Stepwise mutation of a nanobody against a STAS domain-containing protein

The target was a STAS domain-containing protein from an Acidobacteriota bacterium.

Target sequence: MGQQPPVLVKNFPDCRNQGACRAFLREMEAFLFQSYRPQIIFDLSHVDHMNAAGIDLLLKCIVQIANRDGYLKLASPSAQAALVLELTQLTGVVEIFDAVEGAMESFGVYHLAESHRPEPLPQNP

Starting nanobody, numbered sequentially rather than by an antibody scheme: QVQLVESGGGLVQPGGSLRLSCAASGIFSSFNIMGWYRQAPGKQRELVARSIIAGLPIYADSVKGRFTISRDNDKSTVYLQMNSLKPEDTAVYYCNINDVYIDRGRSDESWGQGTQVTVSS

Predicted starting complex, target first:
Amino acid sequence: MGQQPPVLVKNFPDCRNQGACRAFLREMEAFLFQSYRPQIIFDLSHVDHMNAAGIDLLLKCIVQIANRDGYLKLASPSAQAALVLELTQLTGVVEIFDAVEGAMESFGVYHLAESHRPEPLPQNP
Amino acid sequence: QVQLVESGGGLVQPGGSLRLSCAASGIFSSFNIMGWYRQAPGKQRELVARSIIAGLPIYADSVKGRFTISRDNDKSTVYLQMNSLKPEDTAVYYCNINDVYIDRGRSDESWGQGTQVTVSS
């Protein structure tokens, strides 16, 4: 009956650039102030190195999205970022996809009317 | 070397409550993940609850709504409040810490000695 809620795709920054990291957080805070139950994908394809500041940013976003009863998914991590997400056990907190398209489909946004969902990356307990 | 000290286990009737605690001491990173696992006789050790340093809880499906993990970051202590206990919760409960060195891409894992929880009439 109703339309699928919109899915927002954001380019997650490489937080070795602290200015980009702060700007991203401010943009997310402004968006979430007006949002209820947002559906968000962070595209990690531009993160060449996931560092401690990047994990701190991600944790802040996870909490703020959850406070709006929202859902966050991650897509396109490098091998290095995927390892860090596993070591920090964030694989058990958020779903991680190899591509943005797969994450979109998991929210029910499909191309060509397919109902297949991509396999999320393995999550450790 | 990190040392983990568990307390709060014991014998309780079905429907009862227990509170486990685990204190970490020693040298560890600022990003460390503490949690609880359990192992019943003849079963594999399984995750019960995990608290990331930012306080993000993860629970096994079998305990959601009954167990609550909490963390005092200042004391490097994690707690497990166990309510509505069932005989199937009977197990040795182990504290776990994963000490994560994010910029080095490494982690170290340590376990406590375990504390027995028995839920029986």

All structures and binding effects were model predictions, and experiments might show otherwise.

Step 1 introduced I58K and D103E, under which the predicted interaction with the target was disfavoured. In CDR2, binder I58 had packed against target V93, whereas K58 only grazed target G92. In CDR3, the longer E103 gained a hydrogen bond to target H49, but binder F31 lost its packing on target L59, and binder I102 lost target I55 and T88. The lost hydrophobic contact may have outweighed the new bond. The starting design remained the current lead.

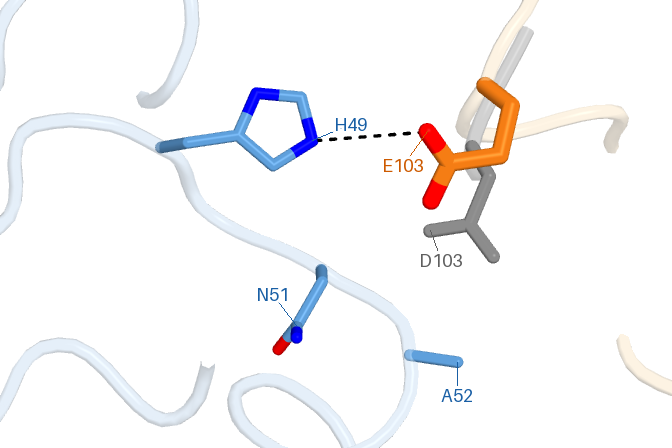
D103E beside target H49, N51 and A52, with the old side chain in gray, the new one in orange and target residues in blue. Here and below, any dashes link polar atoms that lie close in one sampled model; a bond that most other predictions lack is treated as absent in the text.

Step 2 combined R50G, L56F, D103E and R106H, and the variant was predicted to bind far less tightly than the current lead. No reliable complex emerged. Glycine removed the binder R50 side chain, which had packed against and hydrogen-bonded to target Q89, while phenylalanine enlarged a leucine resting on target I62 and V93. Either could have contributed.

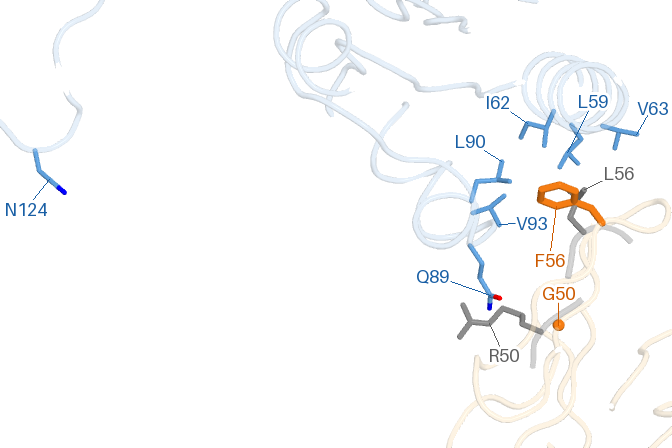
L56F and R50G with target I62, Q89 and V93.

In step 3, N98Q with S107I appeared highly detrimental to modelled binding. Both CDR3 residues had been peripheral, N98 brushing target Q89 and S107 brushing target L87. Each replacement added bulk, but such light contacts did not explain why the variant could no longer be placed with confidence.

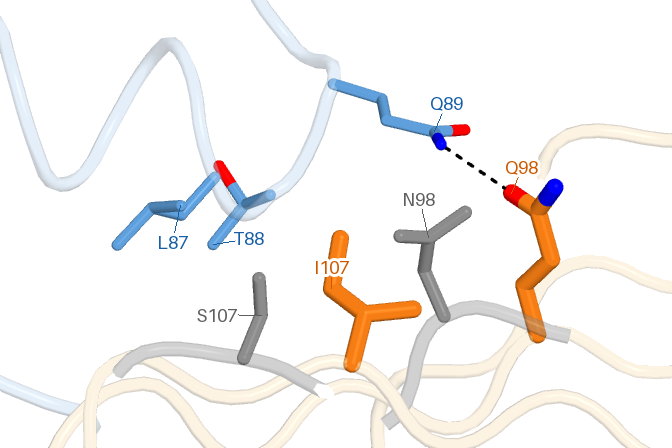
S107I and N98Q near target L87, T88 and Q89.

Under I58M and I102L, in step 4, the computed interaction was strongly disfavoured, and the binding mode became uncertain. Binder I102 had nestled among target N51, A52, I55, V84 and T88. Leucine is similarly hydrophobic but branches farther from the backbone, so shape may have mattered there, although the simultaneous change against target V93 prevented a firm assignment.

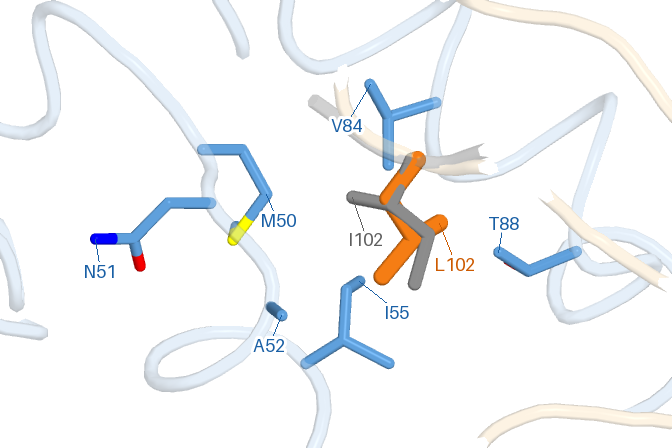
I102L among target N51, A52, I55, V84 and T88.

Step 5 paired D103E with R106Y, and this variant was predicted to bind more tightly than the current lead. Binder D103 had only skimmed target H49, N51 and A52, whereas E103 hydrogen-bonded to the backbone of target A52. Its extra methylene plausibly supplied the necessary reach. Binder Y106 touched target L87 as lightly as the arginine had, though a contribution from it could not be excluded. Both mutations were carried forward.

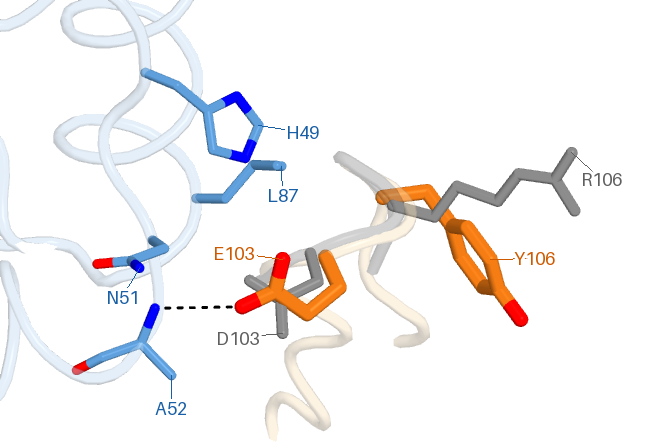
D103E and R106Y with target H49, N51, A52 and L87.

In step 6, I52L with I102N appeared severely detrimental to predicted binding, leaving no trustworthy bound structure. Binder I52 had packed on target Q89, and binder I102 on target N51, A52, I55 and T88. Burying a polar amide at the latter, partly hydrophobic site was probably costly, but the two mutations were not separated.

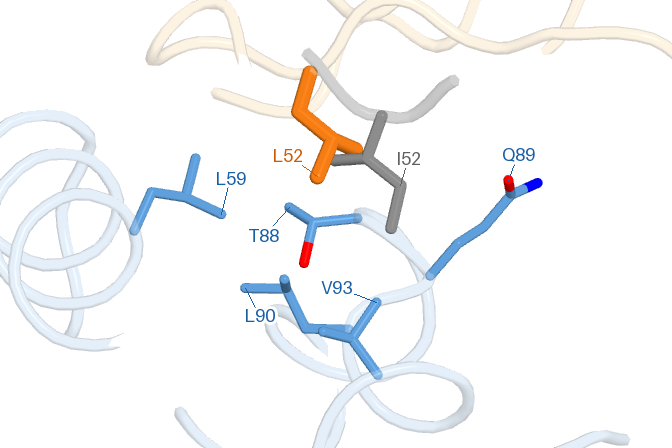
I52L near target T88, Q89 and L90.

Step 7 introduced I52G and N98D, under which the modelled interaction was heavily disfavoured. Glycine deleted a side chain that had leaned on target Q89, and aspartate put a charge at a position lightly touching the same residue. Disruption around that glutamine was a reasonable inference, although the variant's own contacts could not be established.

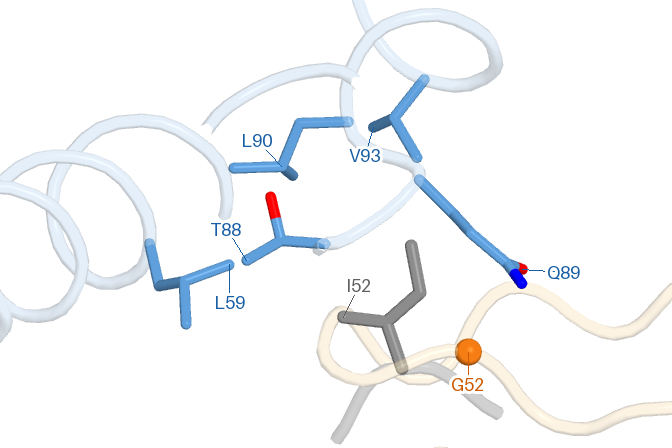
I52G with target L59, Q89 and V93.

The step 8 variant, carrying F28T and G55A, was expected to bind more tightly than the current lead. Binder position 28 made no persistent contact in either form, and A55, like the glycine, only grazed target V63. Elsewhere, binder I52 gained packing on target L90, while binder V100 lost it on target T88. Alanine may have restrained CDR2, but the direct contacts did not explain the gain. This variant became the current lead.

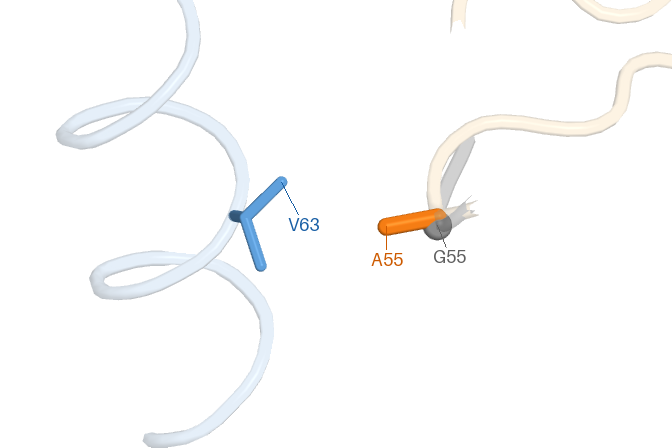
G55A beside target V63.

In step 9, S30N with S107A appeared inconsequential for predicted binding. Binder position 30 still had no lasting contact, and A107 brushed target L87 as serine had, consistent with modest changes at the rim. Binder I52 lost its packing on target L90 without evident cost. Neither mutation was retained.

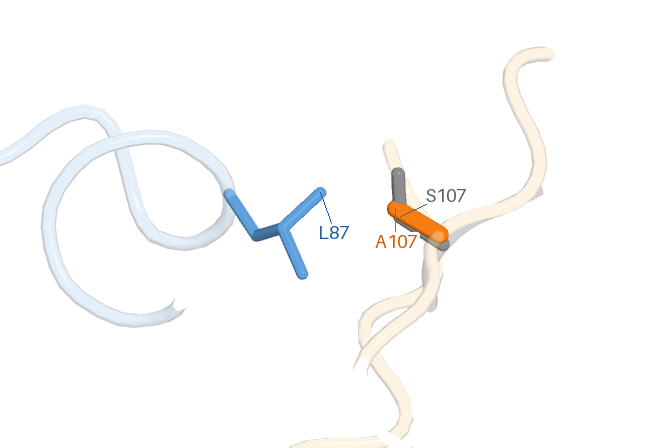
S107A beside target L87.

Under L56F and G105A, in step 10, the computed interaction was disfavoured. Binder F56 kept the leucine's contact with target I62 but exchanged target V93 for V63 and A66. Binder A105 packed on target L83, which glycine had scarcely reached, and binder I52 lost target L90. The added contacts thus brought no net benefit, perhaps because the larger side chains fitted less comfortably.

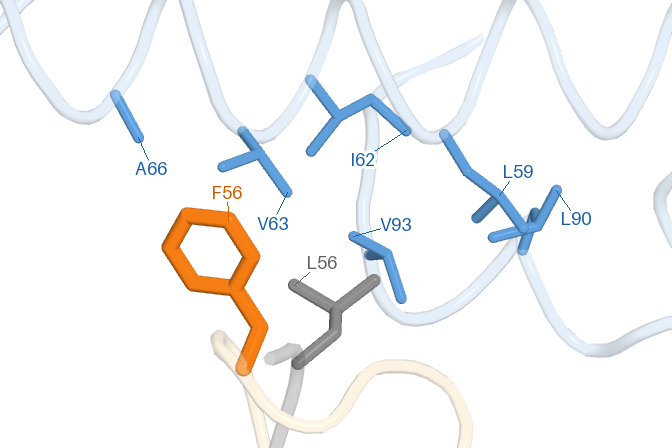
L56F among target I62, V63, A66 and V93.

Step 11 combined A55F and E103T, and the variant was predicted to bind much less tightly than the current lead. Its placement was unresolved. Binder E103 had packed on target N51 and bonded to the backbone of target A52, which the shorter threonine probably could not reach. Phenylalanine may also have been too bulky where alanine had just met target V63.

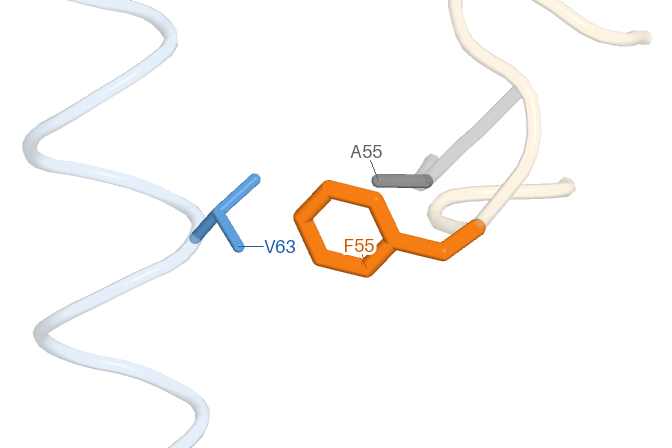
A55F near target V63, with the variant laid onto the earlier design's pose.

In step 12, I33F with S107D appeared very detrimental to modelled binding, and no dependable complex was obtained. Binder I33, in CDR1, had rested against target T88 and Q89, where an aromatic ring may not have fitted. Aspartate also introduced a charge near the nonpolar target L87.

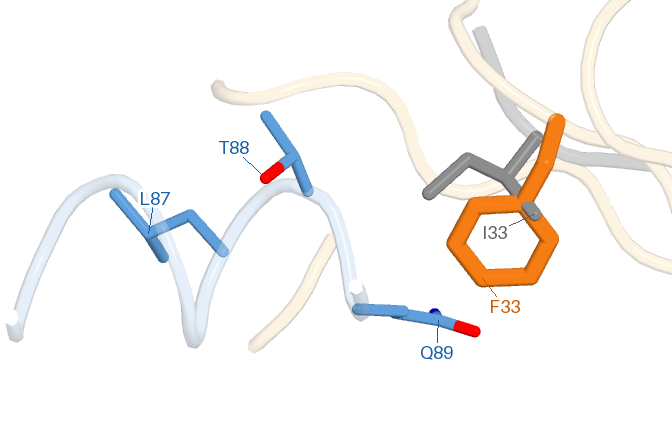
I33F with target L87, T88 and Q89, overlaid on the earlier design's pose.

Step 13 introduced F31I, I33Q, V100K and G105S, under which the predicted interaction was strongly disfavoured. Binder F31 had spanned target I55, L59 and T88, binder I33 had covered target T88 and Q89, and binder V100 had packed on target L87. Shrinking the first and making the others polar or charged probably eroded the hydrophobic face, although no well-defined complex was available to confirm this.

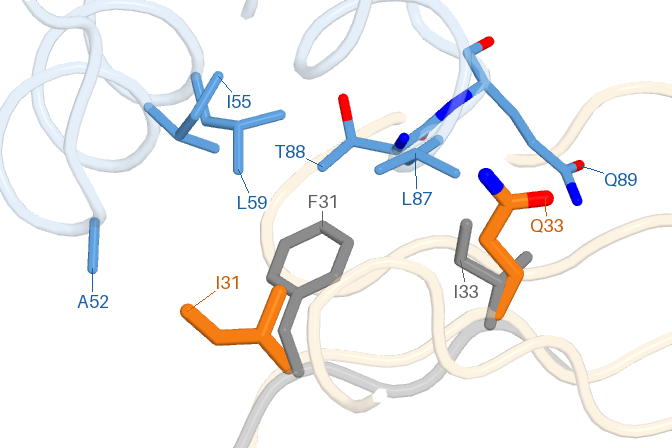
I33Q and F31I with target I55, L59, T88 and Q89, overlaid on the earlier design's pose.

The step 14 variant, with F31A, I53V, E103D and G105L, was computed to bind far less tightly than the current lead. Three mutations shortened contacting binder side chains: F31 and I53 had both packed on target L59, and E103 had reached the target backbone. The fourth added bulk near target L83 and L87. With the bound arrangement uncertain, none could be singled out.

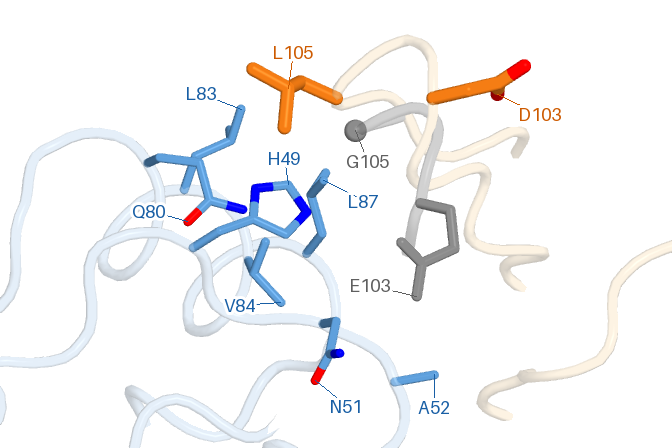
G105L and E103D with target N51, A52, L83 and L87, overlaid on the earlier design's pose.

In step 15, A54E, P57T, I58K and D99L together appeared beneficial to predicted binding. None of the new residues contacted the target consistently, and of those replaced, only I58 still brushed target V93. Binder I52 also lost its packing on target L90, so the contacts did not account for the improvement. I58K may have been easier to accommodate than in step 1 because the isoleucine's contact had already loosened. All four mutations entered the current lead.

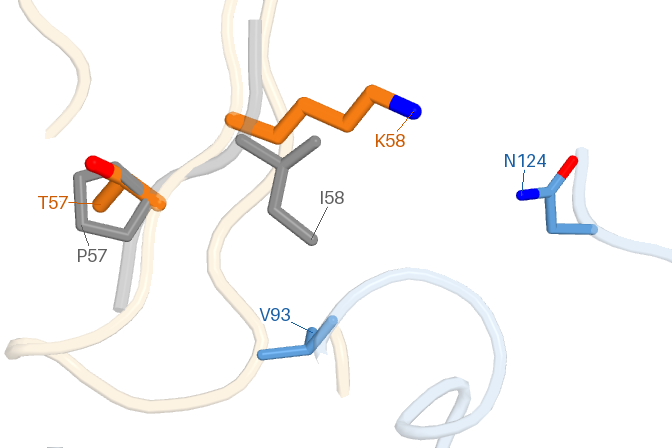
I58K and P57T with target V93 and N124.

Under F31L, R50H, I52A and G105S, in step 16, the modelled interaction was sharply disfavoured, with no clear binding mode. Binder R50 and I52 had both engaged target Q89, and both were shortened, while position 31 lost the ring that had lain across target I55, L59 and T88. Weakening both patches at once was a plausible cause.

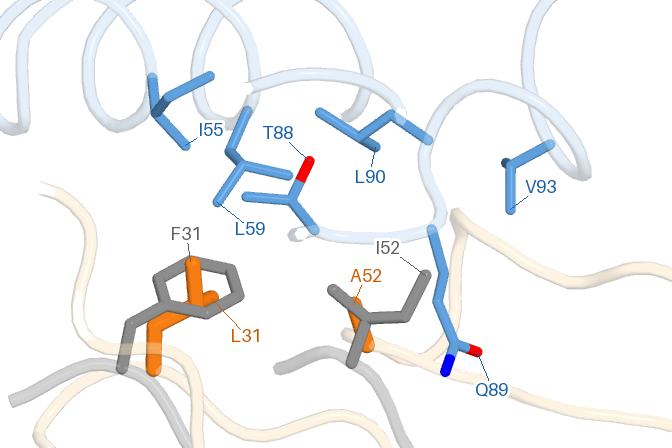
F31L and I52A with target I55, L59, T88 and Q89.

Step 17 paired F31V with R50T, and the variant was predicted to bind less tightly than the current lead. Binder V31 retained target T88 but no longer packed on target I55 or L59. Binder T50 lost both the hydrogen bond and the packing with target Q89, and binder E103 ceased packing on target N51. Both replacements seemed too short, although the complex persisted and the penalty was smaller than in step 16.

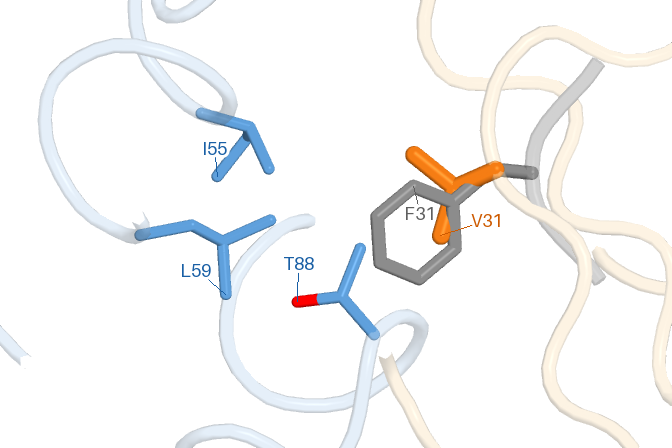
F31V beside target I55, L59 and T88.

In step 18, I52S with E103S appeared highly detrimental to computed binding. Neither serine held a steady contact, so binder position 52 gave up target Q89, and position 103 gave up target N51 and the backbone bond to target A52. Binder A55 also lost the packing it had by then acquired on target V63. Serine can form hydrogen bonds, but it apparently lacked the reach of glutamate and the nonpolar surface of isoleucine.

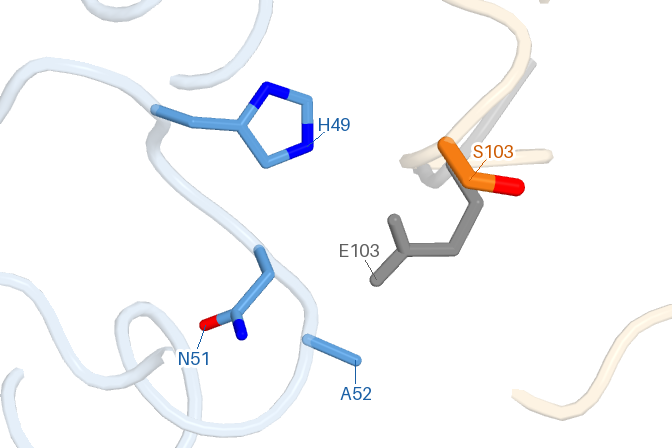
E103S near target H49, N51 and A52.

The best design overall came from step 15 and carried F28T, A54E, G55A, P57T, I58K, D99L, D103E and R106Y. It was predicted to bind far better than the starting nanobody, with a confidently modelled interface.

Final sequence: QVQLVESGGGLVQPGGSLRLSCAASGITSSFNIMGWYRQAPGKQRELVARSIIEALTKYADSVKGRFTISRDNDKSTVYLQMNSLKPEDTAVYYCNINLVYIERGYSDESWGQGTQVTVSS

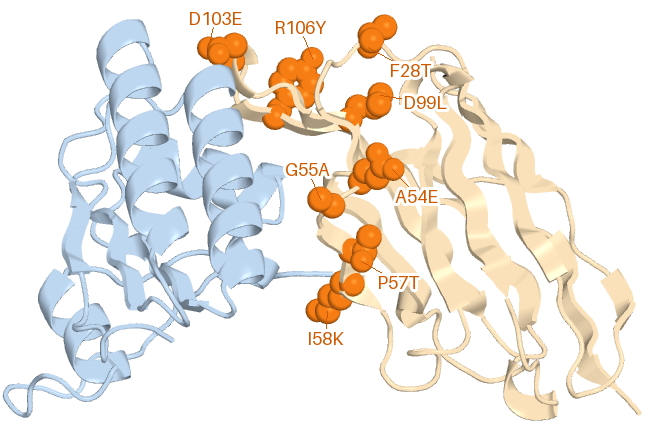
The final complex, with the target in pale blue, the binder in pale orange and side chains that differ from the start as orange spheres.

Taken together, the predictions favoured a closely fitted hydrophobic face against the target's helices. Its centre was an aromatic binder F31 across target I55, L59 and T88, with a β-branched binder I102 among target N51, A52, I55, V84 and T88. Aliphatic binder residues surrounded them: I33 on target T88 and Q89, I52 on target Q89, I53 on target L59, L56 on target I62, V100 on target L87 and T88, and a small A55 on target V63. Two long, charged binder side chains supplied hydrogen bonds, R50 to target Q89 and E103 to the backbone of target A52.

The predictions generally disfavoured shortening these contact residues, placing polar or charged groups at binder positions 33, 100 and 102, or adding aromatic bulk at 33, 55 and 56. Peripheral binder positions such as 28, 30, 54, 57, 99 and 106 accepted substitution, although light contact did not guarantee tolerance. Because every step changed several residues, these preferences remained inferences from combinations.